Substitutions in a minibinder against a gammaproteobacterial cytoplasmic protein

The starting design was an 81-residue helical minibinder set against a cytoplasmic protein from Gammaproteobacteria. All structures and binding effects described here were computed, and none was measured.

Target: MLVATGVNEKLGVNMSWEIKTLAVLLDKDENLAVSQEGDCLFLTSEHGIDAYVSLGGEQIIVESLLFAMSQVSNTAALNEAVLRSHKLFPLTTVGIVSVDGTEYYAAFGALSVNSSEDDIRLEIDFLFQNIEDMLDTYEEFIN

Starting design: MKKLKKLFKKMAKSKDKPTRAVGLIMLFWISKGGPIVNPLEGRREWKKQTKDLSESEKKEAFKIFKKAVIEYRKQWAKENR

In silico complex, binder last:
Amino acid sequence: MLVATGVNEKLGVNMSWEIKTLAVLLDKDENLAVSQEGDCLFLTSEHGIDAYVSLGGEQIIVESLLFAMSQVSNTAALNEAVLRSHKLFPLTTVGIVSVDGTEYYAAFGALSVNSSEDDIRLEIDFLFQNIEDMLDTYEEFIN
Amino acid sequence: MKKLKKLFKKMAKSKDKPTRAVGLIMLFWISKGGPIVNPLEGRREWKKQTKDLSESEKKEAFKIFKKAVIEYRKQWAKENR
């Protein structure tokens, strides 16, 4: 902790990110609404698109609950489409998650807690771009 | 949350188009009951309420929305902790 943590930060060595320091970083973007709640950041971009950021061990996790499984007309067809189209969305994947007993299709990305500011901004930019593209791409499967 | 809902209802009756759009969007957020709205629903509501706004009005709406959603989440957190 001693010398390596404090001095290295001032010498340009990347420090491990924490929710508070991520909030400060992302709040600099005037095109994002940033709210911290406990161990989580809620992000909202233009067009009313929501995502959240959390820490999972040594990773910064960015995620968005695109739509509930109950809003999908044919889950088997959507699942195949997702698997066949995953490379259309660089840095972001789509999967199924459960939150409080409800299943969602979620956009998911992860970075090291030692990532540069530029890498974090790039991931967030791609996340919101990819969410828009995913909603457009999968619209035919939504009720 | 009653105070914020009353504010958003007042905004939804505003003659200022960006303010009115945000009021309506935030009333939708209150109806969903959580700290977030999933992107499918959020984007649909945003497009619905901003469709008649110019690009400059949409940018103004986002500035208003940014403040509104932050205040909504603060109040939601107080009531759900």

The binder's loop from P35 to N38 ran across target F42, D50, L66 and F67, and W29 of helix 2 also rested on target D50. Helix 3 placed P39 and L40 among hydrophobic target residues, while its R43 formed salt bridges with target E132 and D136. Helix 4 laid F62 against target N31, L32, S45 and E46, and paired R73 with target D50. Each variant was compared with the baseline, the best design up to that point.

1. P35G/F65Y/R81F was expected to hurt badly. Glycine gave up the proline's packing on target F42, and binder V37 lost its backbone hydrogen bond to target D50, perhaps because the loop became more flexible. Y65 kept target T44 but not G48, and position 81 had no lasting contact either way. No single substitution could be blamed.

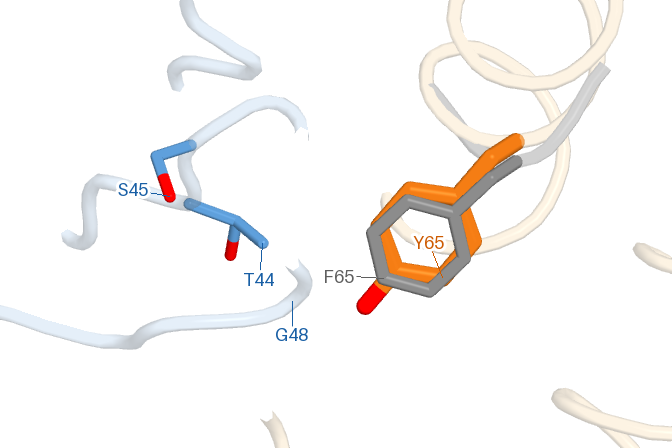
Binder F65Y near target T44, S45 and G48, with the old side chain gray, the new one orange and target residues blue. These views use one predicted model apiece and draw its polar contacts as dashes; the text follows the consensus of the predictions, so the two can differ.

2. W29F/A77E was expected to make little difference, and the baseline stood. The smaller ring at 29 still lay on target D50, suggesting that the full bulk of tryptophan was unnecessary. E77 reached target E37, which alanine had only grazed, but this brought like charges together.

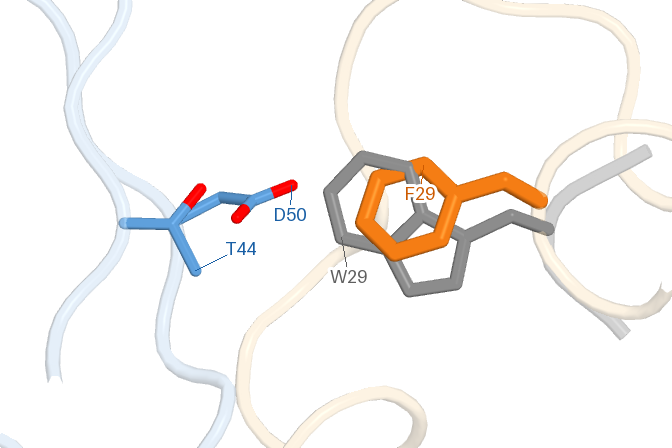
Binder W29F beside target T44 and D50.

3. N38S/R43Y was predicted to hurt a great deal. Asparagine had lain against target L66 and F67, whereas the shorter serine only brushed L65 and L66. Y43 gained packing on target H47 and hydrogen-bonded to D136, but as a neutral residue could not keep arginine's salt bridges. Binder L40 and E41 also lost touch with target Q71. Either substitution could have been responsible.

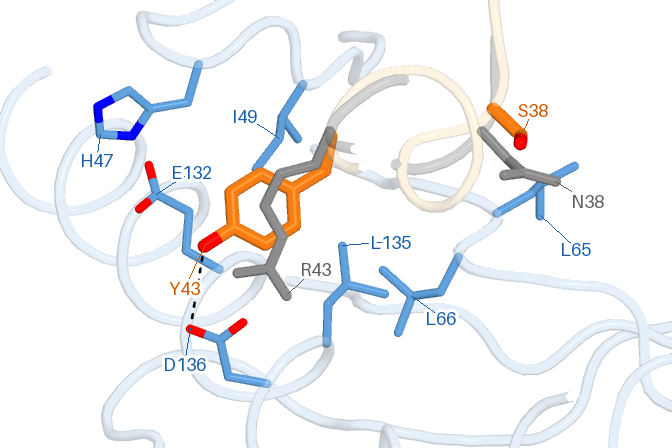
Binder R43Y and N38S with target L65, L66, E132 and D136.

4. I36P/R43Y was also expected to hurt severely. Tyrosine replaced the salt bridges to target E132 and D136 with hydrogen bonds. P36 lost isoleucine's packing on target F42 and scarcely reached D50, while binder P35 left target F42 and binder V37 lost its backbone bond to target D50. Proline's restricted backbone may have distorted the loop, though its effect was not isolated.

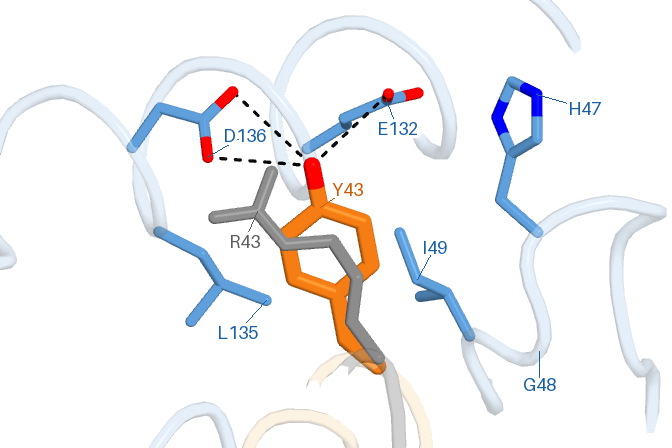
Binder R43Y among target H47, I49, E132, L135 and D136.

5. For F62N/V69P/R81L, the expected harm was large. N62 hydrogen-bonded to the backbone of target H47 and stayed on E46, but no longer covered N31, L32 and S45. P69 settled against target T44, although a proline within helix 4 would tend to disrupt it. Position 81 stayed clear of the target. Both the lost ring and a strained helix were plausible causes.

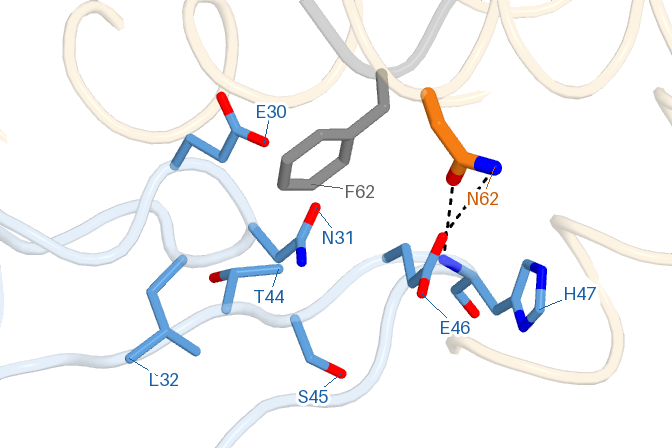
Binder F62N near target N31, L32, S45, E46 and H47.

6. K3E/P39A/R43Y was expected to help, and it became the baseline. P39 had leaned on target I49, L66 and I131. Alanine kept L66 and formed main-chain hydrogen bonds with target L65 and L66, plausibly because it has the backbone NH that proline lacks. Y43 lay against target H47, I49, E132 and L135 and hydrogen-bonded to E132, while E3 made no stable contact. R43Y had also appeared in unfavorable variants, which pointed toward P39A without proving it responsible.

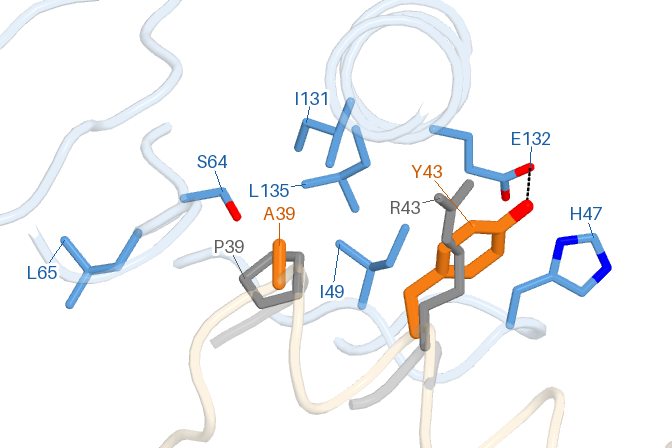
Binder R43Y and P39A with target H47, I49, L65, I131, E132 and L135.

7. E41K/F62Y was expected to hurt badly against the new baseline. Lysine lost glutamate's hydrogen bond to target Q71, and binder N38 lost its own bond to that residue. Y62 hydrogen-bonded to the target backbone at N31, A33 and T44 but came off L32. The added polar bonds apparently did not make up for these losses.

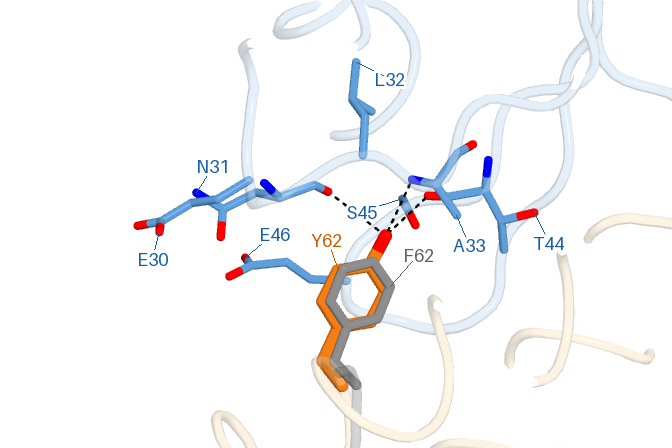
Binder F62Y beside target N31, L32, A33 and T44.

8. L40Q/F62R was predicted to hurt. Q40 preserved leucine's main contacts and hydrogen-bonded to target Q71, but put a polar amide against target F67, L135 and I142. R62 made a salt bridge with target E46 while abandoning N31, L32 and S45. Either exchange of a hydrophobic side chain for a polar one could have carried the cost.

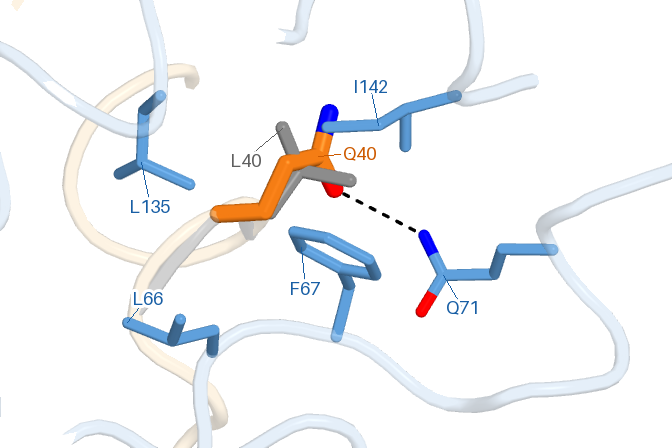
Binder L40Q among target L66, F67, Q71, L135 and I142.

9. A39S, on its own, was expected to hurt. Serine retained alanine's main-chain bonds and added hydrogen bonds to target S64 and the backbone of D50, while binder F65 slipped off target G48. Removing water from a hydroxyl in this largely hydrophobic spot may have cost more than the new bonds returned.

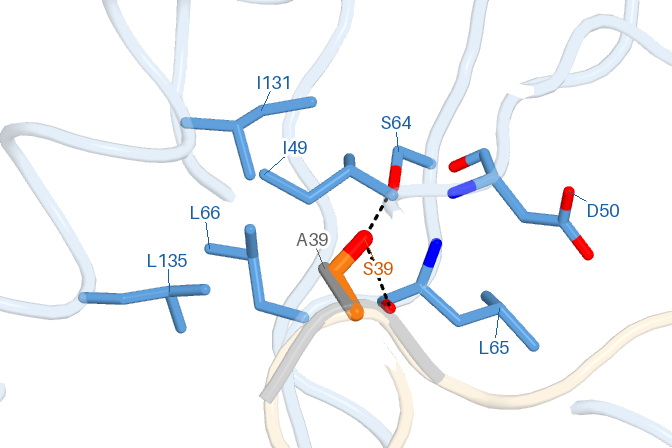
Binder A39S near target D50, S64, L65 and L66.

10. The pair I36M/V37I was expected to help, and both substitutions were carried forward. Methionine kept isoleucine's contacts with target F42, D50 and Y52, and exchanged L65 for A51. I37 held the same backbone bond to target D50 as valine, and binder R73 moved its hydrogen bond from target T44 to S35. The flexible, unbranched methionine may have fitted the strand surface better, but the two substitutions were not separated.

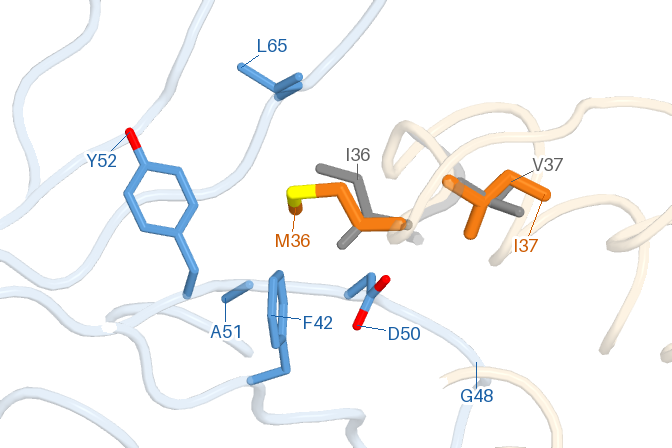
Binder I36M and V37I with target F42, D50, A51 and Y52.

11. R44M/R73E was expected to hurt. R44 had only skimmed the target's C-terminal end, and methionine made no lasting contact there. E73 still touched target S35 and F42, but replaced the salt bridge to D50 with a nearby negative charge. That repulsion seemed the likelier cause.

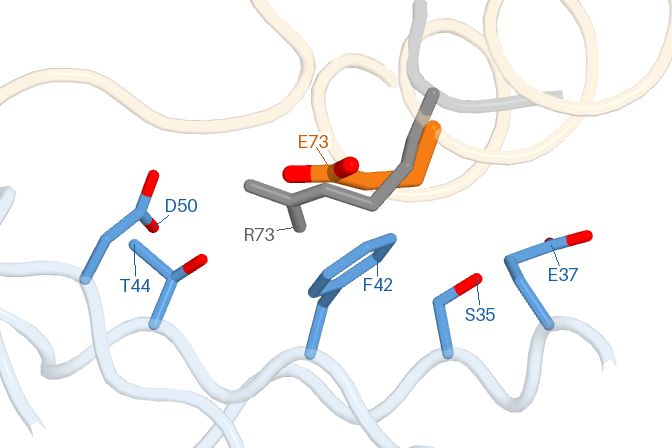
Binder R73E beside target S35, F42 and D50.

12. The single substitution A39I was predicted to hurt greatly. Isoleucine kept the main-chain bonds and touched much more of the target, including I49, S64, I131 and L135. However, binder N38 lost target L66 and Q71, and binder W29 lost target D50. The branched side chain was probably too large for the space and displaced other parts of the interface.

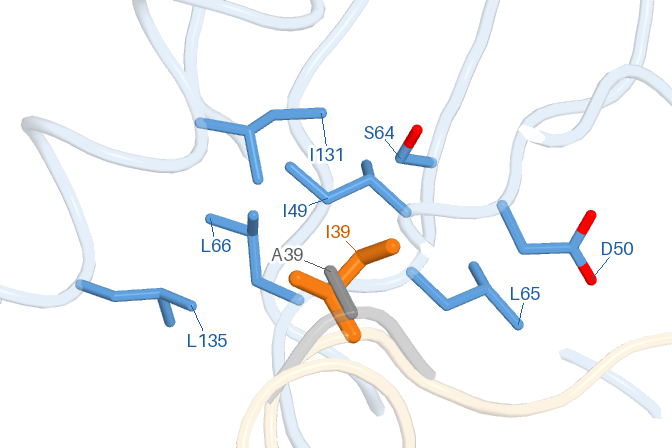
Binder A39I among target I49, S64, L66, I131 and L135.

13. Together, E41R/F62L/A77S were expected to hurt. R41 no longer engaged target Q71, and binder N38 again lost its bond there. L62 kept target N31 and E46 but not L32 or S45, consistent with leucine covering less surface than an aromatic ring. A new hydrogen bond from S77 to target E37 apparently did not compensate.

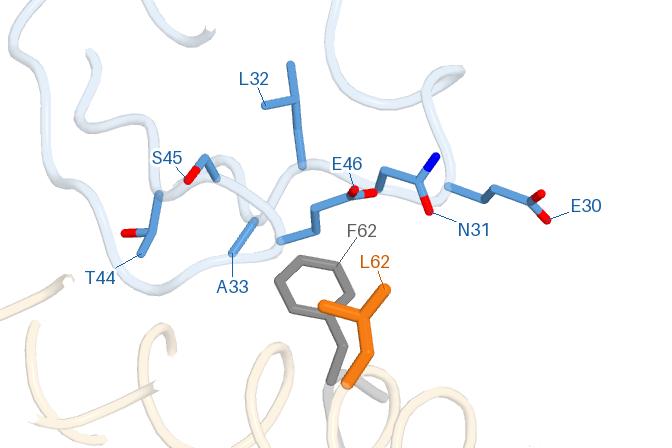
Binder F62L near target N31, L32, S45 and E46.

14. W29R alone was expected to help, and it entered the baseline. Tryptophan had rested on target T44 and D50, whereas arginine formed a salt bridge with D50, joining binder R73 at that carboxylate. A positive charge probably suited this acidic site better than either aromatic ring tried. The gain came even though binder E41 lost its bond to target Q71 and binder F65 left target G48.

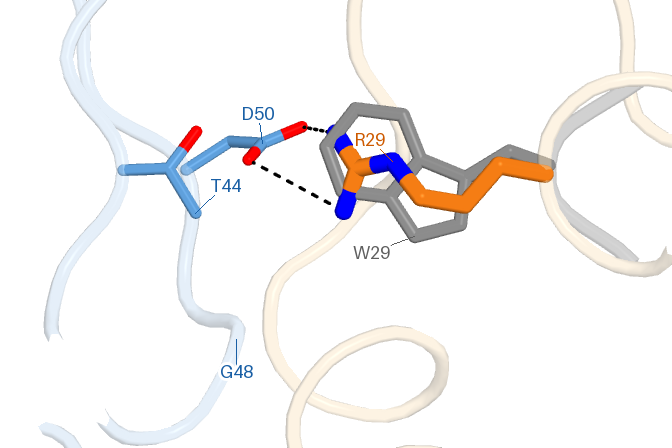
Binder W29R with target T44, G48 and D50.

15. E41A was expected neither to help nor to hurt, so E41 stayed. By then glutamate only grazed target Q71, and alanine made no persistent contact. Binder N38 lost its bond to target Q71 and binder L40 left target I142, suggesting that these contacts mattered little in this baseline.

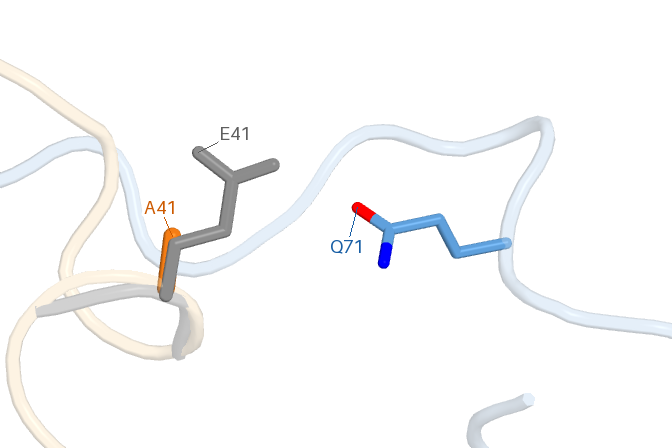
Binder E41A beside target Q71.

16. N38Y/W46N/F65Q left predicted binding about the same and was not kept. Y38 stayed on target L65 and traded L66, F67 and Q71 for packing and a hydrogen bond with Y104. N46 touched target H47 and G48 where tryptophan had covered E46 and H47, and Q65 drew back from target T44. Binder Y43 gained a hydrogen bond to target D136. Gains and losses may have cancelled.

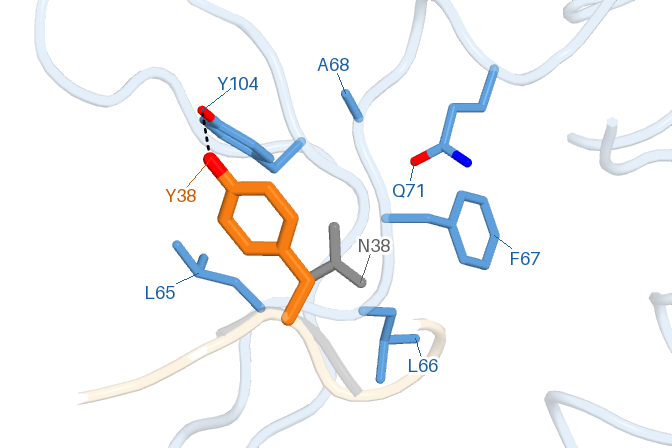
Binder N38Y near target L65, L66, F67, Q71 and Y104.

The best design overall was variant 14, which carried K3E/W29R/I36M/V37I/P39A/R43Y relative to the start. It was predicted to bind far better than the starting design, and its interface was modelled with confidence.

Final design: MKELKKLFKKMAKSKDKPTRAVGLIMLFRISKGGPMINALEGYREWKKQTKDLSESEKKEAFKIFKKAVIEYRKQWAKENR

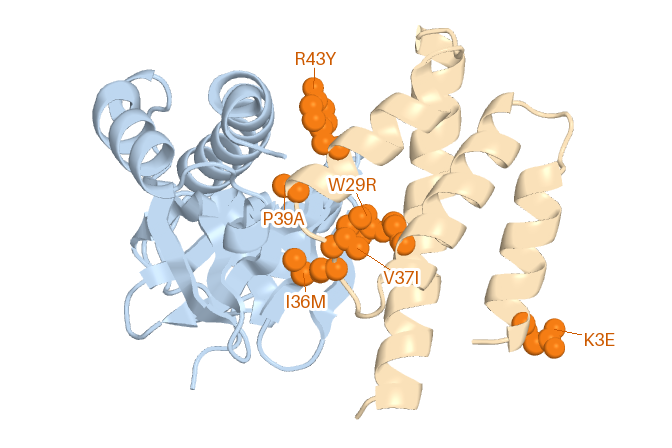
The whole final complex, with the target pale blue, the binder pale orange and side chains that differ from the start as orange spheres.

The predictions favored a binder whose backbone lay close against the target's strands, with position 37 hydrogen-bonded to target D50, position 39 to target L65 and L66, and position 40 to target L66. Single substitutions gave the clearest preferences: small, nonpolar alanine over serine or isoleucine at 39, and arginine over tryptophan at 29, facing target D50.

Combined substitutions suggested, less firmly, another arginine at binder position 73, proline at 35 and methionine at 36 over target F42, leucine at 40 against target F67 and L135, and phenylalanine at 62 across target N31, L32, S45 and E46. Tyrosine was accommodated at binder position 43, though never tested alone, and positions 38, 41, 46 and 65 tolerated some change.

The predictions disfavored bulk or polarity at binder position 39, along with variants that put an acid beside target D50, replaced binder F62, or introduced glycine at 35 or proline at 36 or 69. Extra contacts alone did not ensure better predicted binding, which seemed to depend more on matching each site's size, polarity and charge.